A tyrosine on a strand of the target, with a tryptophan and a phenylalanine for company, gives this binding site its aromatic character. The target is a DUF4468 domain-containing protein from Cytophagia, possibly just one domain of it, and the binder is a helical miniprotein of 67 residues.

Target sequence: MKRSLIYLALFFSSGWAVAQNSAELEKRNGFKDIKLGTPIDSIKGATFKSESTNKEGQLSKIYAVDYPVYKNIGDIIVEAVELTTYKGLIYIIKVVTVKDTRLMKGMELALGKSEWDLRNEQYFWKSENLILTFKAVEKDKIELTYTSFPILKKMKDDKKKEVENIADDF

Starting binder: MPMTPDEIQALGERVMETGSEELLKELVRQIKLLPPEDRAKLVRFGENIFYWHAGPRILALFRKYMQ

Co-folded model of the target and the binder:
Amino acid sequence: MKRSLIYLALFFSSGWAVAQNSAELEKRNGFKDIKLGTPIDSIKGATFKSESTNKEGQLSKIYAVDYPVYKNIGDIIVEAVELTTYKGLIYIIKVVTVKDTRLMKGMELALGKSEWDLRNEQYFWKSENLILTFKAVEKDKIELTYTSFPILKKMKDDKKKEVENIADDF
Amino acid sequence: MPMTPDEIQALGERVMETGSEELLKELVRQIKLLPPEDRAKLVRFGENIFYWHAGPRILALFRKYMQ
């Protein structure tokens, strides 16, 4: 009986120092059922919004998502979901919520301790294949951003192959 | 002895974990020794970590001591 109470006290006192759960982030691989690396055509409520081109000339298409399941995280309101694609594959998921301190508490319960990126001034969780960032925006909102490392690598490799094909023809 | 920004970040995390006013005063002192650009970054760091993790008492004291 006393030994059980001592163990409970020790576990209780260590609750805030949980390491990141990279395996859980990796398993989730996105927001709800929206997964990084999947085709945009599979996403209900996605509507083309705009295009962007990076410095390497590579095209990304940006979609807004309007569908009931994505409008809340628990009882926290989601104001926007935006997907960025490369060659039809999702590689960035942005989720904008109202500012609510329960969001960080819930995320750390699921994904473990957040880390602060001093250079980029945002929180992050990172796994082998993705990074999830958490940033305050517009004074009263939070922007969550999921970014796929495999698709970024594909973009880099596609550009490298383009250059190599040119070199091989000379 | 002045701390680096990374060392100051670690000190801020200890303030968040302990709620220690003594550590908070040292944190503020170290932030004030930084060049202006680095000082601004560490002020924003402190505002974020205390808002999200430490609650209103530590945040209010941080803001008070930074004045």

Every structure and effect described here comes from computation, and none has been confirmed by experiment. Each trial mutates the best binder so far, called the reference, and is compared with it.

Trial 1. What follows from leucine in place of Gln9, arginine in place of Phe45 and leucine in place of Ile49? Gln9, on the binder's first helix, and Phe45, on its third, both rest against target Trp116, and Gln9 also hydrogen-bonds to that residue's backbone. The backbone of Ile49 hydrogen-bonds to the strand tyrosine, target Tyr123.

Result: Computed binding goes down sharply, and the binder has no reliable placement. Losing both a hydrogen bond and an aromatic partner for Trp116 could explain this, but the mutations cannot be judged separately.

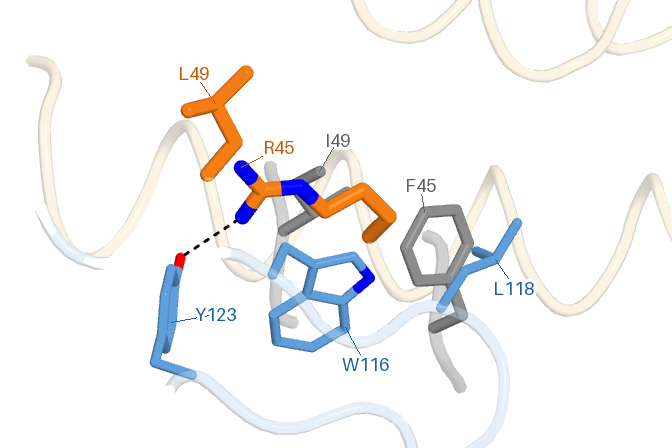
Arginine in place of Phe45 and leucine in place of Ile49 near target Trp116, Leu118 and Tyr123, with old side chains gray, new ones orange and target residues blue. Each close-up shows one of several predicted models, with close polar atoms joined by dashes; the text counts only contacts that most of the models share.

Trial 2. How does the binder fare with alanine in place of Asn48? This third-helix asparagine lies against target Trp116, while its backbone hydrogen-bonds to target Tyr123.

Result: It is predicted to bind far worse, with no dependable pose. Alanine can still offer the backbone bond, so the loss probably reflects the missing side chain and its fit against Trp116.

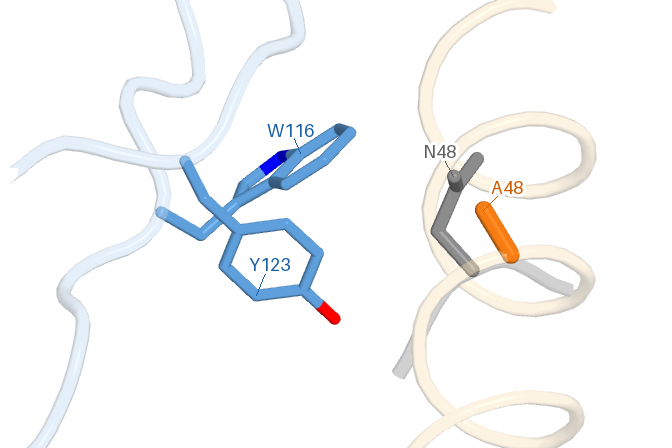
Alanine in place of Asn48, overlaid on the reference pose, with target Trp116 and Tyr123.

Trial 3. What is the effect of glutamate in place of Asp6, a first-helix residue that only grazes target Leu118?

Result: Computed binding is essentially unchanged, and the reference stays. Glutamate makes the same marginal contact, so extra length with the same charge seems to matter little at this edge.

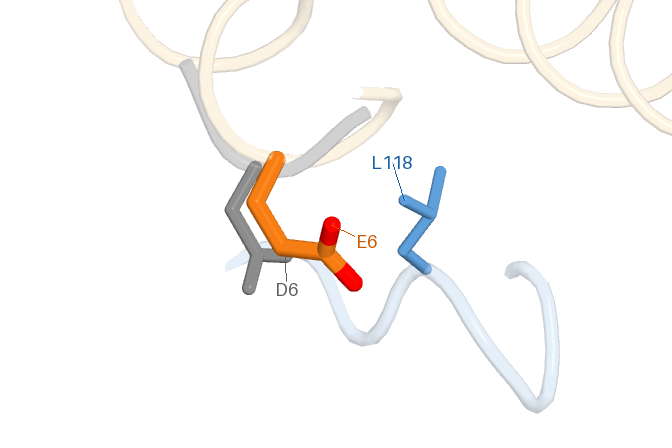
Glutamate in place of Asp6, beside target Leu118.

Trial 4. What happens with lysine in place of Ile49, whose backbone hydrogen-bonds to target Tyr123?

Result: The mutation is predicted to weaken binding, and the pose becomes uncertain. A flexible, charged side chain may be a poor substitute for a compact hydrophobic one so close to the tyrosine ring.

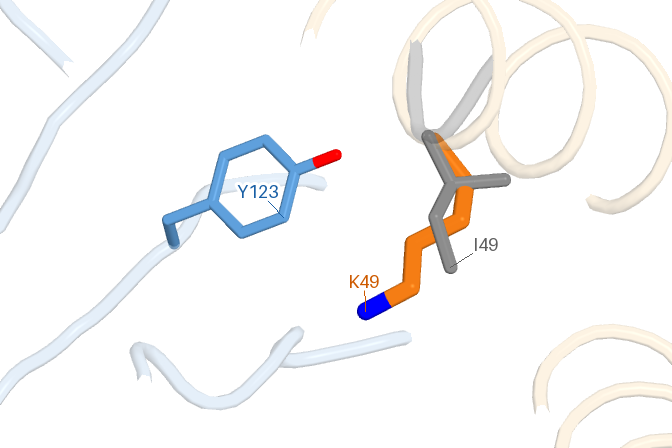
Lysine in place of Ile49, beside target Tyr123.

Trial 5. What comes of threonine in place of Val15, glutamate in place of Ala40 and glutamine in place of Asn48? Val15 and Ala40, on the binder's first and third helices, have no lasting contact with the target. Asn48 meets target Trp116 and Tyr123.

Result: Computed binding falls steeply, and no trustworthy pose emerges. Position 48 is the natural suspect because it lies in the interface, although the other mutations could disturb the binder's own fold.

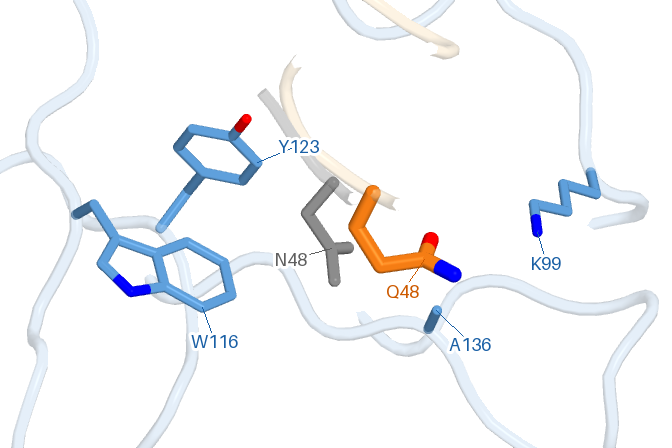
Glutamine in place of Asn48, overlaid on the reference pose, with target Lys99, Trp116, Tyr123 and Ala136.

Trial 6. What does glutamine in place of Asn48 do alone, at that same spot against target Trp116 and Tyr123?

Result: It is predicted to weaken binding greatly, again leaving the placement unresolved. This mutation is therefore enough to account for the previous outcome. Glutamine keeps the amide but adds a carbon, and since the smaller alanine also fares badly, the position appears to need a close match in size and shape.

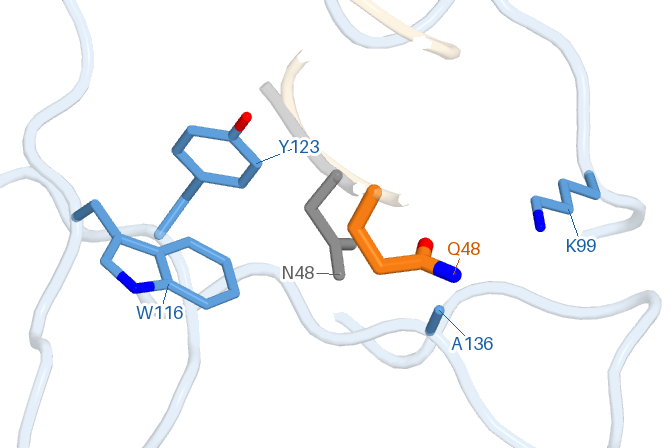
Glutamine in place of Asn48 as a single mutation, overlaid on the reference pose, amid target Lys99, Trp116, Tyr123 and Ala136.

Trial 7. How does binding respond to glutamine in place of Glu17, histidine in place of Lys41 and aspartate in place of Asn48? Binder Glu17 forms a salt bridge with target Lys113. Lys41, on the third helix, forms one with target Glu121 and hydrogen-bonds to the backbone of target Arg119. Asn48 sits against target Trp116.

Result: The variant is predicted to bind much worse and has no credible pose. It gives up charge pairing and puts a negative charge beside an aromatic ring, either of which could be costly.

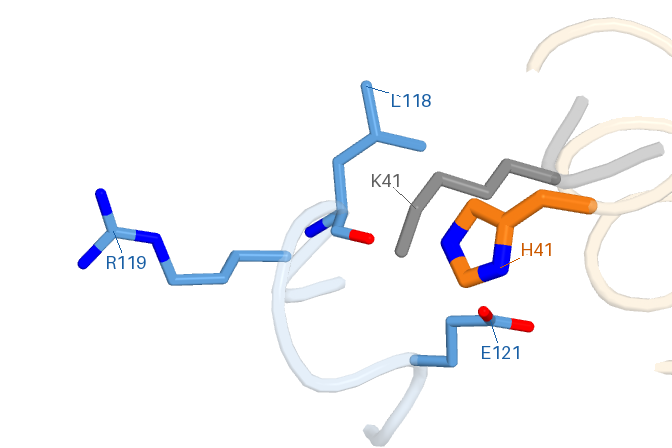
Histidine in place of Lys41, overlaid on the reference pose, with target Leu118, Arg119 and Glu121.

Trial 8. What about tyrosine in place of Lys41, isoleucine in place of Leu42 and phenylalanine in place of Trp52? Lys41 reaches target Arg119 and Glu121, and Leu42 leans on target Leu118. Binder Trp52 fills a pocket formed by target Lys99, Asp100, Thr101, Met104, Tyr123, Phe134 and Ile142.

Result: Computed binding drops a long way, with no settled placement. Phenylalanine may leave part of the pocket empty, but the accompanying mutations could also be responsible.

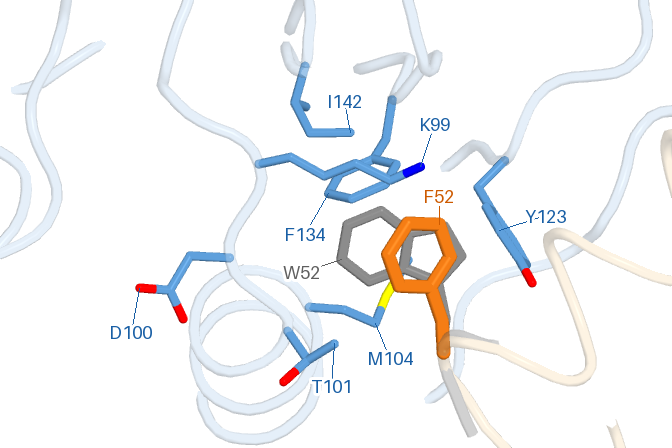
Phenylalanine in place of Trp52, overlaid on the reference pose, among target Lys99, Asp100, Thr101, Met104, Tyr123, Phe134 and Ile142.

Trial 9. What follows from asparagine in place of Met1, asparagine in place of Pro35 and serine in place of Ala54? All lie in binder loops, without lasting target contact.

Result: Computed binding goes up, and all three mutations enter the reference. The new residues also stay clear of the target, while binder Lys41 loses its bonds to target Arg119 and Glu121. The contacts do not explain the gain, and no single mutation can take the credit.

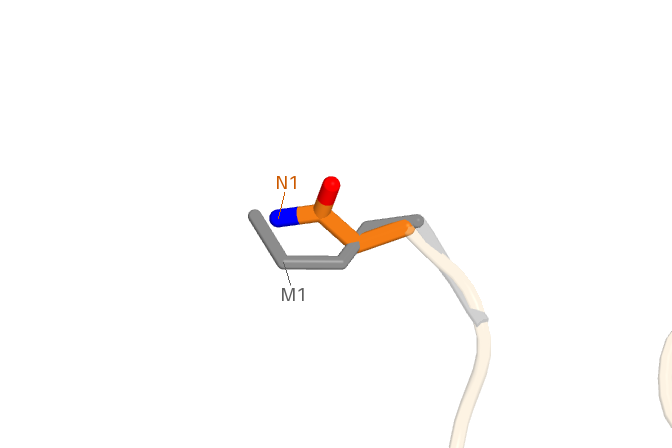
Asparagine in place of Met1, with no target residue close enough to draw.

Trial 10. What happens with lysine in place of Arg44, tyrosine in place of Ile49 and asparagine in place of His53, all on the third helix? Arg44 lies against target Glu121 and forms a salt bridge with it. Ile49 now touches target Tyr123 as well as bonding to it through the backbone. His53 contacts target Met104 and Tyr123 and hydrogen-bonds to the latter.

Result: The combination is predicted to weaken binding severely, and the pose is unreliable. Adding a ring at 49 while removing one at 53 may spoil the fit around Tyr123, though neither effect is isolated.

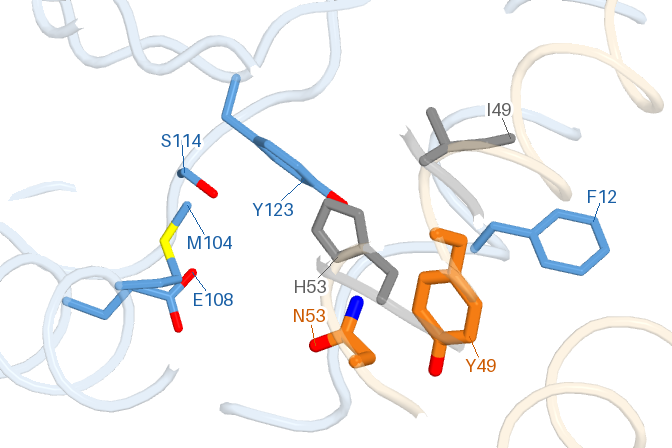
Asparagine in place of His53 and tyrosine in place of Ile49, with target Phe12, Met104, Glu108, Ser114 and Tyr123.

Trial 11. How does the binder fare with tryptophan in place of Ile49, which nestles against target Tyr123?

Result: It is predicted to bind far worse, with no convincing placement. Taken with the lysine trial, this suggests that hydrophobic character is not enough and that space here is limited.

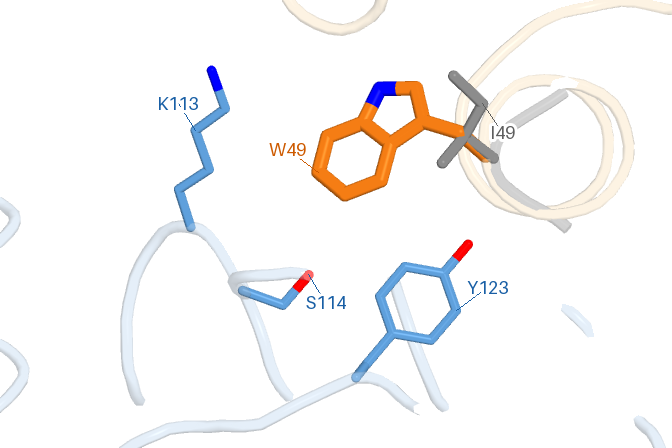
Tryptophan in place of Ile49, near target Lys113, Ser114 and Tyr123.

Trial 12. What is the effect of glutamine in place of Arg44, the salt-bridge partner of target Glu121?

Result: Computed binding holds about level, and the reference keeps arginine. Glutamine still lies against Glu121 but cannot pair with its charge. Binder Lys41 regains its bonds to target Glu121 and Arg119, and binder Asn48 picks up contact with target Tyr123, which may compensate.

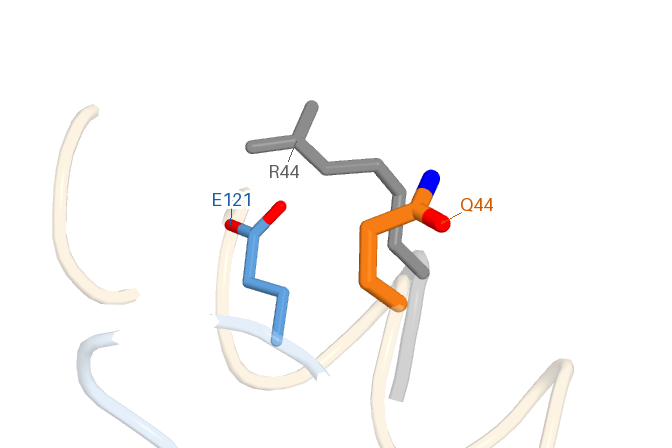
Glutamine in place of Arg44, beside target Glu121.

Trial 13. What comes of tyrosine in place of Gln9, threonine in place of Tyr51 and tyrosine in place of Trp52? Gln9 hydrogen-bonds to the backbone of target Trp116, Tyr51 covers target Lys99 and Thr101, and Trp52 occupies the neighboring pocket.

Result: Computed binding goes down heavily, and the binder's position is uncertain. Shrinking both aromatic residues plausibly loosens the hold on the pocket, but the mutation at 9 may contribute too.

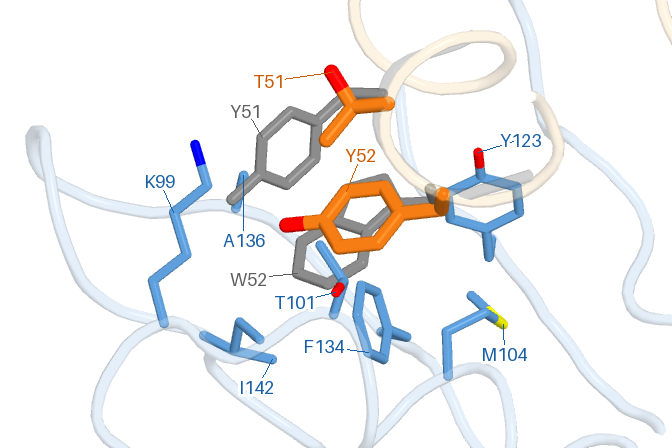
Tyrosine in place of Trp52 and threonine in place of Tyr51, with target Lys99, Thr101, Met104, Tyr123, Phe134, Ala136 and Ile142.

Trial 14. What does leucine in place of Ile49 do alone, where isoleucine touches target Tyr123 and bonds to it through the backbone?

Result: It is predicted to strengthen binding and joins the reference. Leucine keeps the backbone bond but not the packing, and binder Asn48 loses its own bond to Tyr123, so the contacts offer no clear explanation. Leucine may help by suiting a helix better while adding neither charge nor bulk. The loss in trial 1 thus probably came from the other mutations, although the reference has since changed.

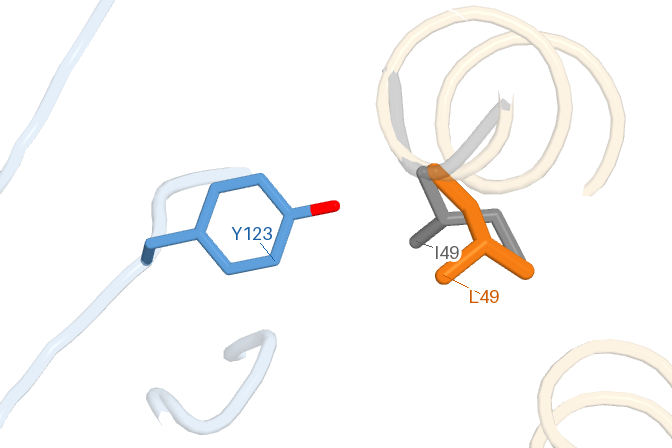
Leucine in place of Ile49, beside target Tyr123.

Trial 15. What happens with methionine in place of Ile58, a fourth-helix residue with no persistent target contact?

Result: The binder is predicted to bind better, and methionine is carried forward. It makes no lasting contact either, so any benefit is presumably indirect, perhaps through packing among the binder's own helices.

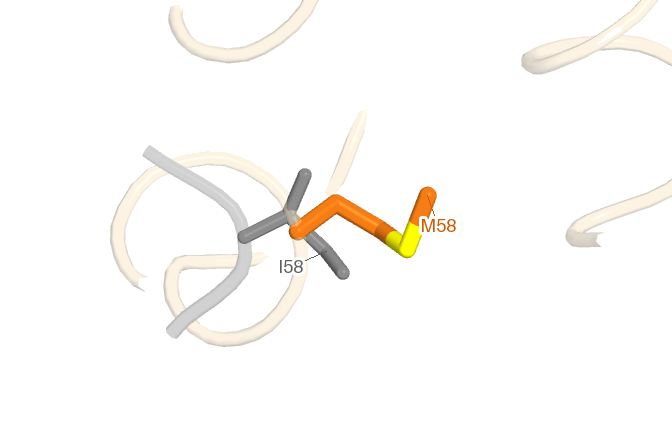
Methionine in place of Ile58, with no target residue near enough to show.

Trial 16. How does binding respond to tyrosine in place of Arg44, which rests on target Glu121 and pairs with its charge?

Result: Computed binding goes down markedly. Tyrosine touches target Trp116 as well as Glu121, but the salt bridge disappears and the binder shifts. Because uncharged glutamine is tolerated here, the rigid, bulky ring is a likelier cause than the lost charge alone.

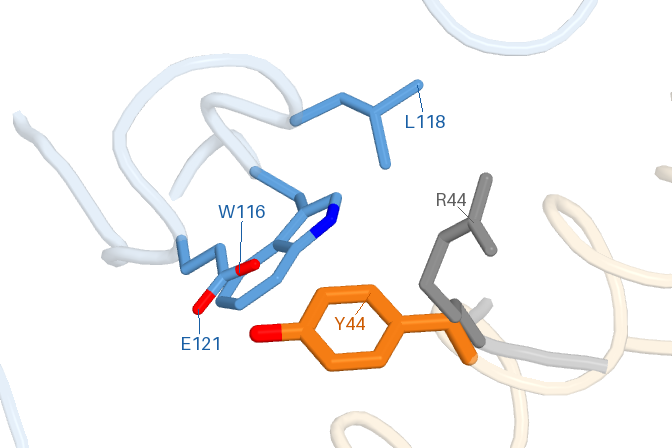
Tyrosine in place of Arg44, with the old binder overlaid on the new pose, near target Trp116, Leu118 and Glu121.

Trial 17. What follows from alanine in place of Leu42, the third-helix residue that leans on target Leu118?

Result: The mutation is predicted to weaken binding substantially. Alanine no longer reaches the target. Binder Gln9 now touches Leu118 and binder Lys41 touches target Glu121, but these contacts apparently cannot replace the hydrophobic meeting of two leucines.

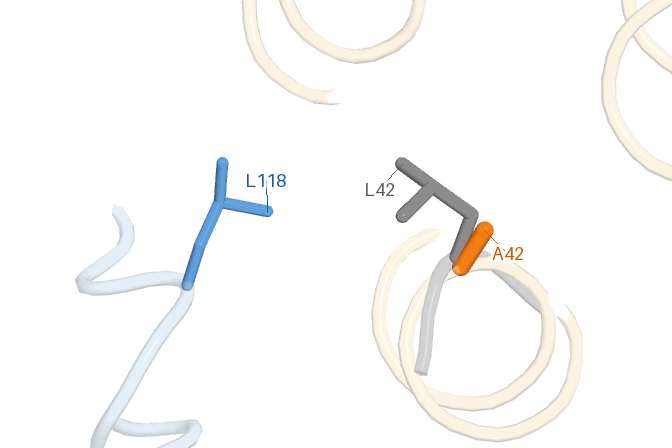
Alanine in place of Leu42, near target Leu118.

The best design overall is the reference established in trial 15, carrying Asn1, Asn35, Leu49, Ser54 and Met58. It is predicted to bind far better than the starting binder, and its interface is modelled with confidence.

Final binder: NPMTPDEIQALGERVMETGSEELLKELVRQIKLLNPEDRAKLVRFGENLFYWHSGPRMLALFRKYMQ

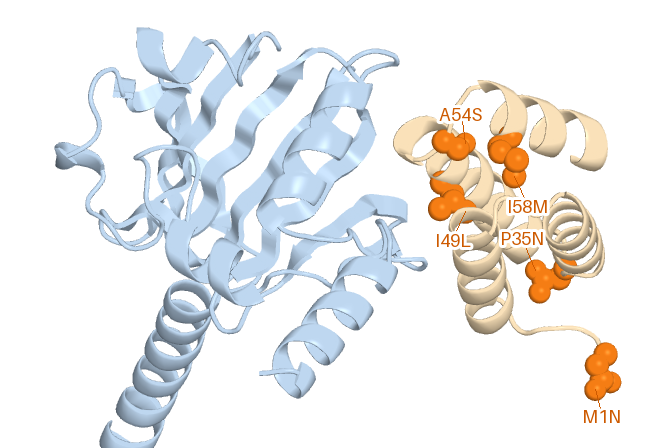
The whole final complex, with the target pale blue, the binder pale orange and side chains that differ from the start as orange spheres.

The predictions favor a binder whose third helix carries most of the interface. Trp52 fills the pocket around target Met104, Tyr123, Phe134 and Ile142. Beside it, Tyr51 covers target Lys99 and Thr101, and His53 contacts target Met104 and Tyr123 while hydrogen-bonding to target Glu108 and Ser114. Binder Phe45 and Gln9 hold target Trp116. Keeping these residues is the cautious choice, since they were only ever mutated in combination. Untested contacts from the first helix complete the interface, with binder Glu13 pairing with target Lys113 and binder Met16 resting on target Trp16.

Single mutations give firmer guidance. The predictions favor asparagine at binder position 48, against target Trp116 and Tyr123, and a medium aliphatic residue at 49, preferably leucine. They also favor leucine at 42 to reach target Leu118, a flexible polar residue such as arginine or glutamine at 44 beside target Glu121, and methionine at 58, away from the interface. They count against shortening or lengthening Asn48, placing lysine or tryptophan at 49, putting tyrosine at 44 and trimming Leu42 to alanine.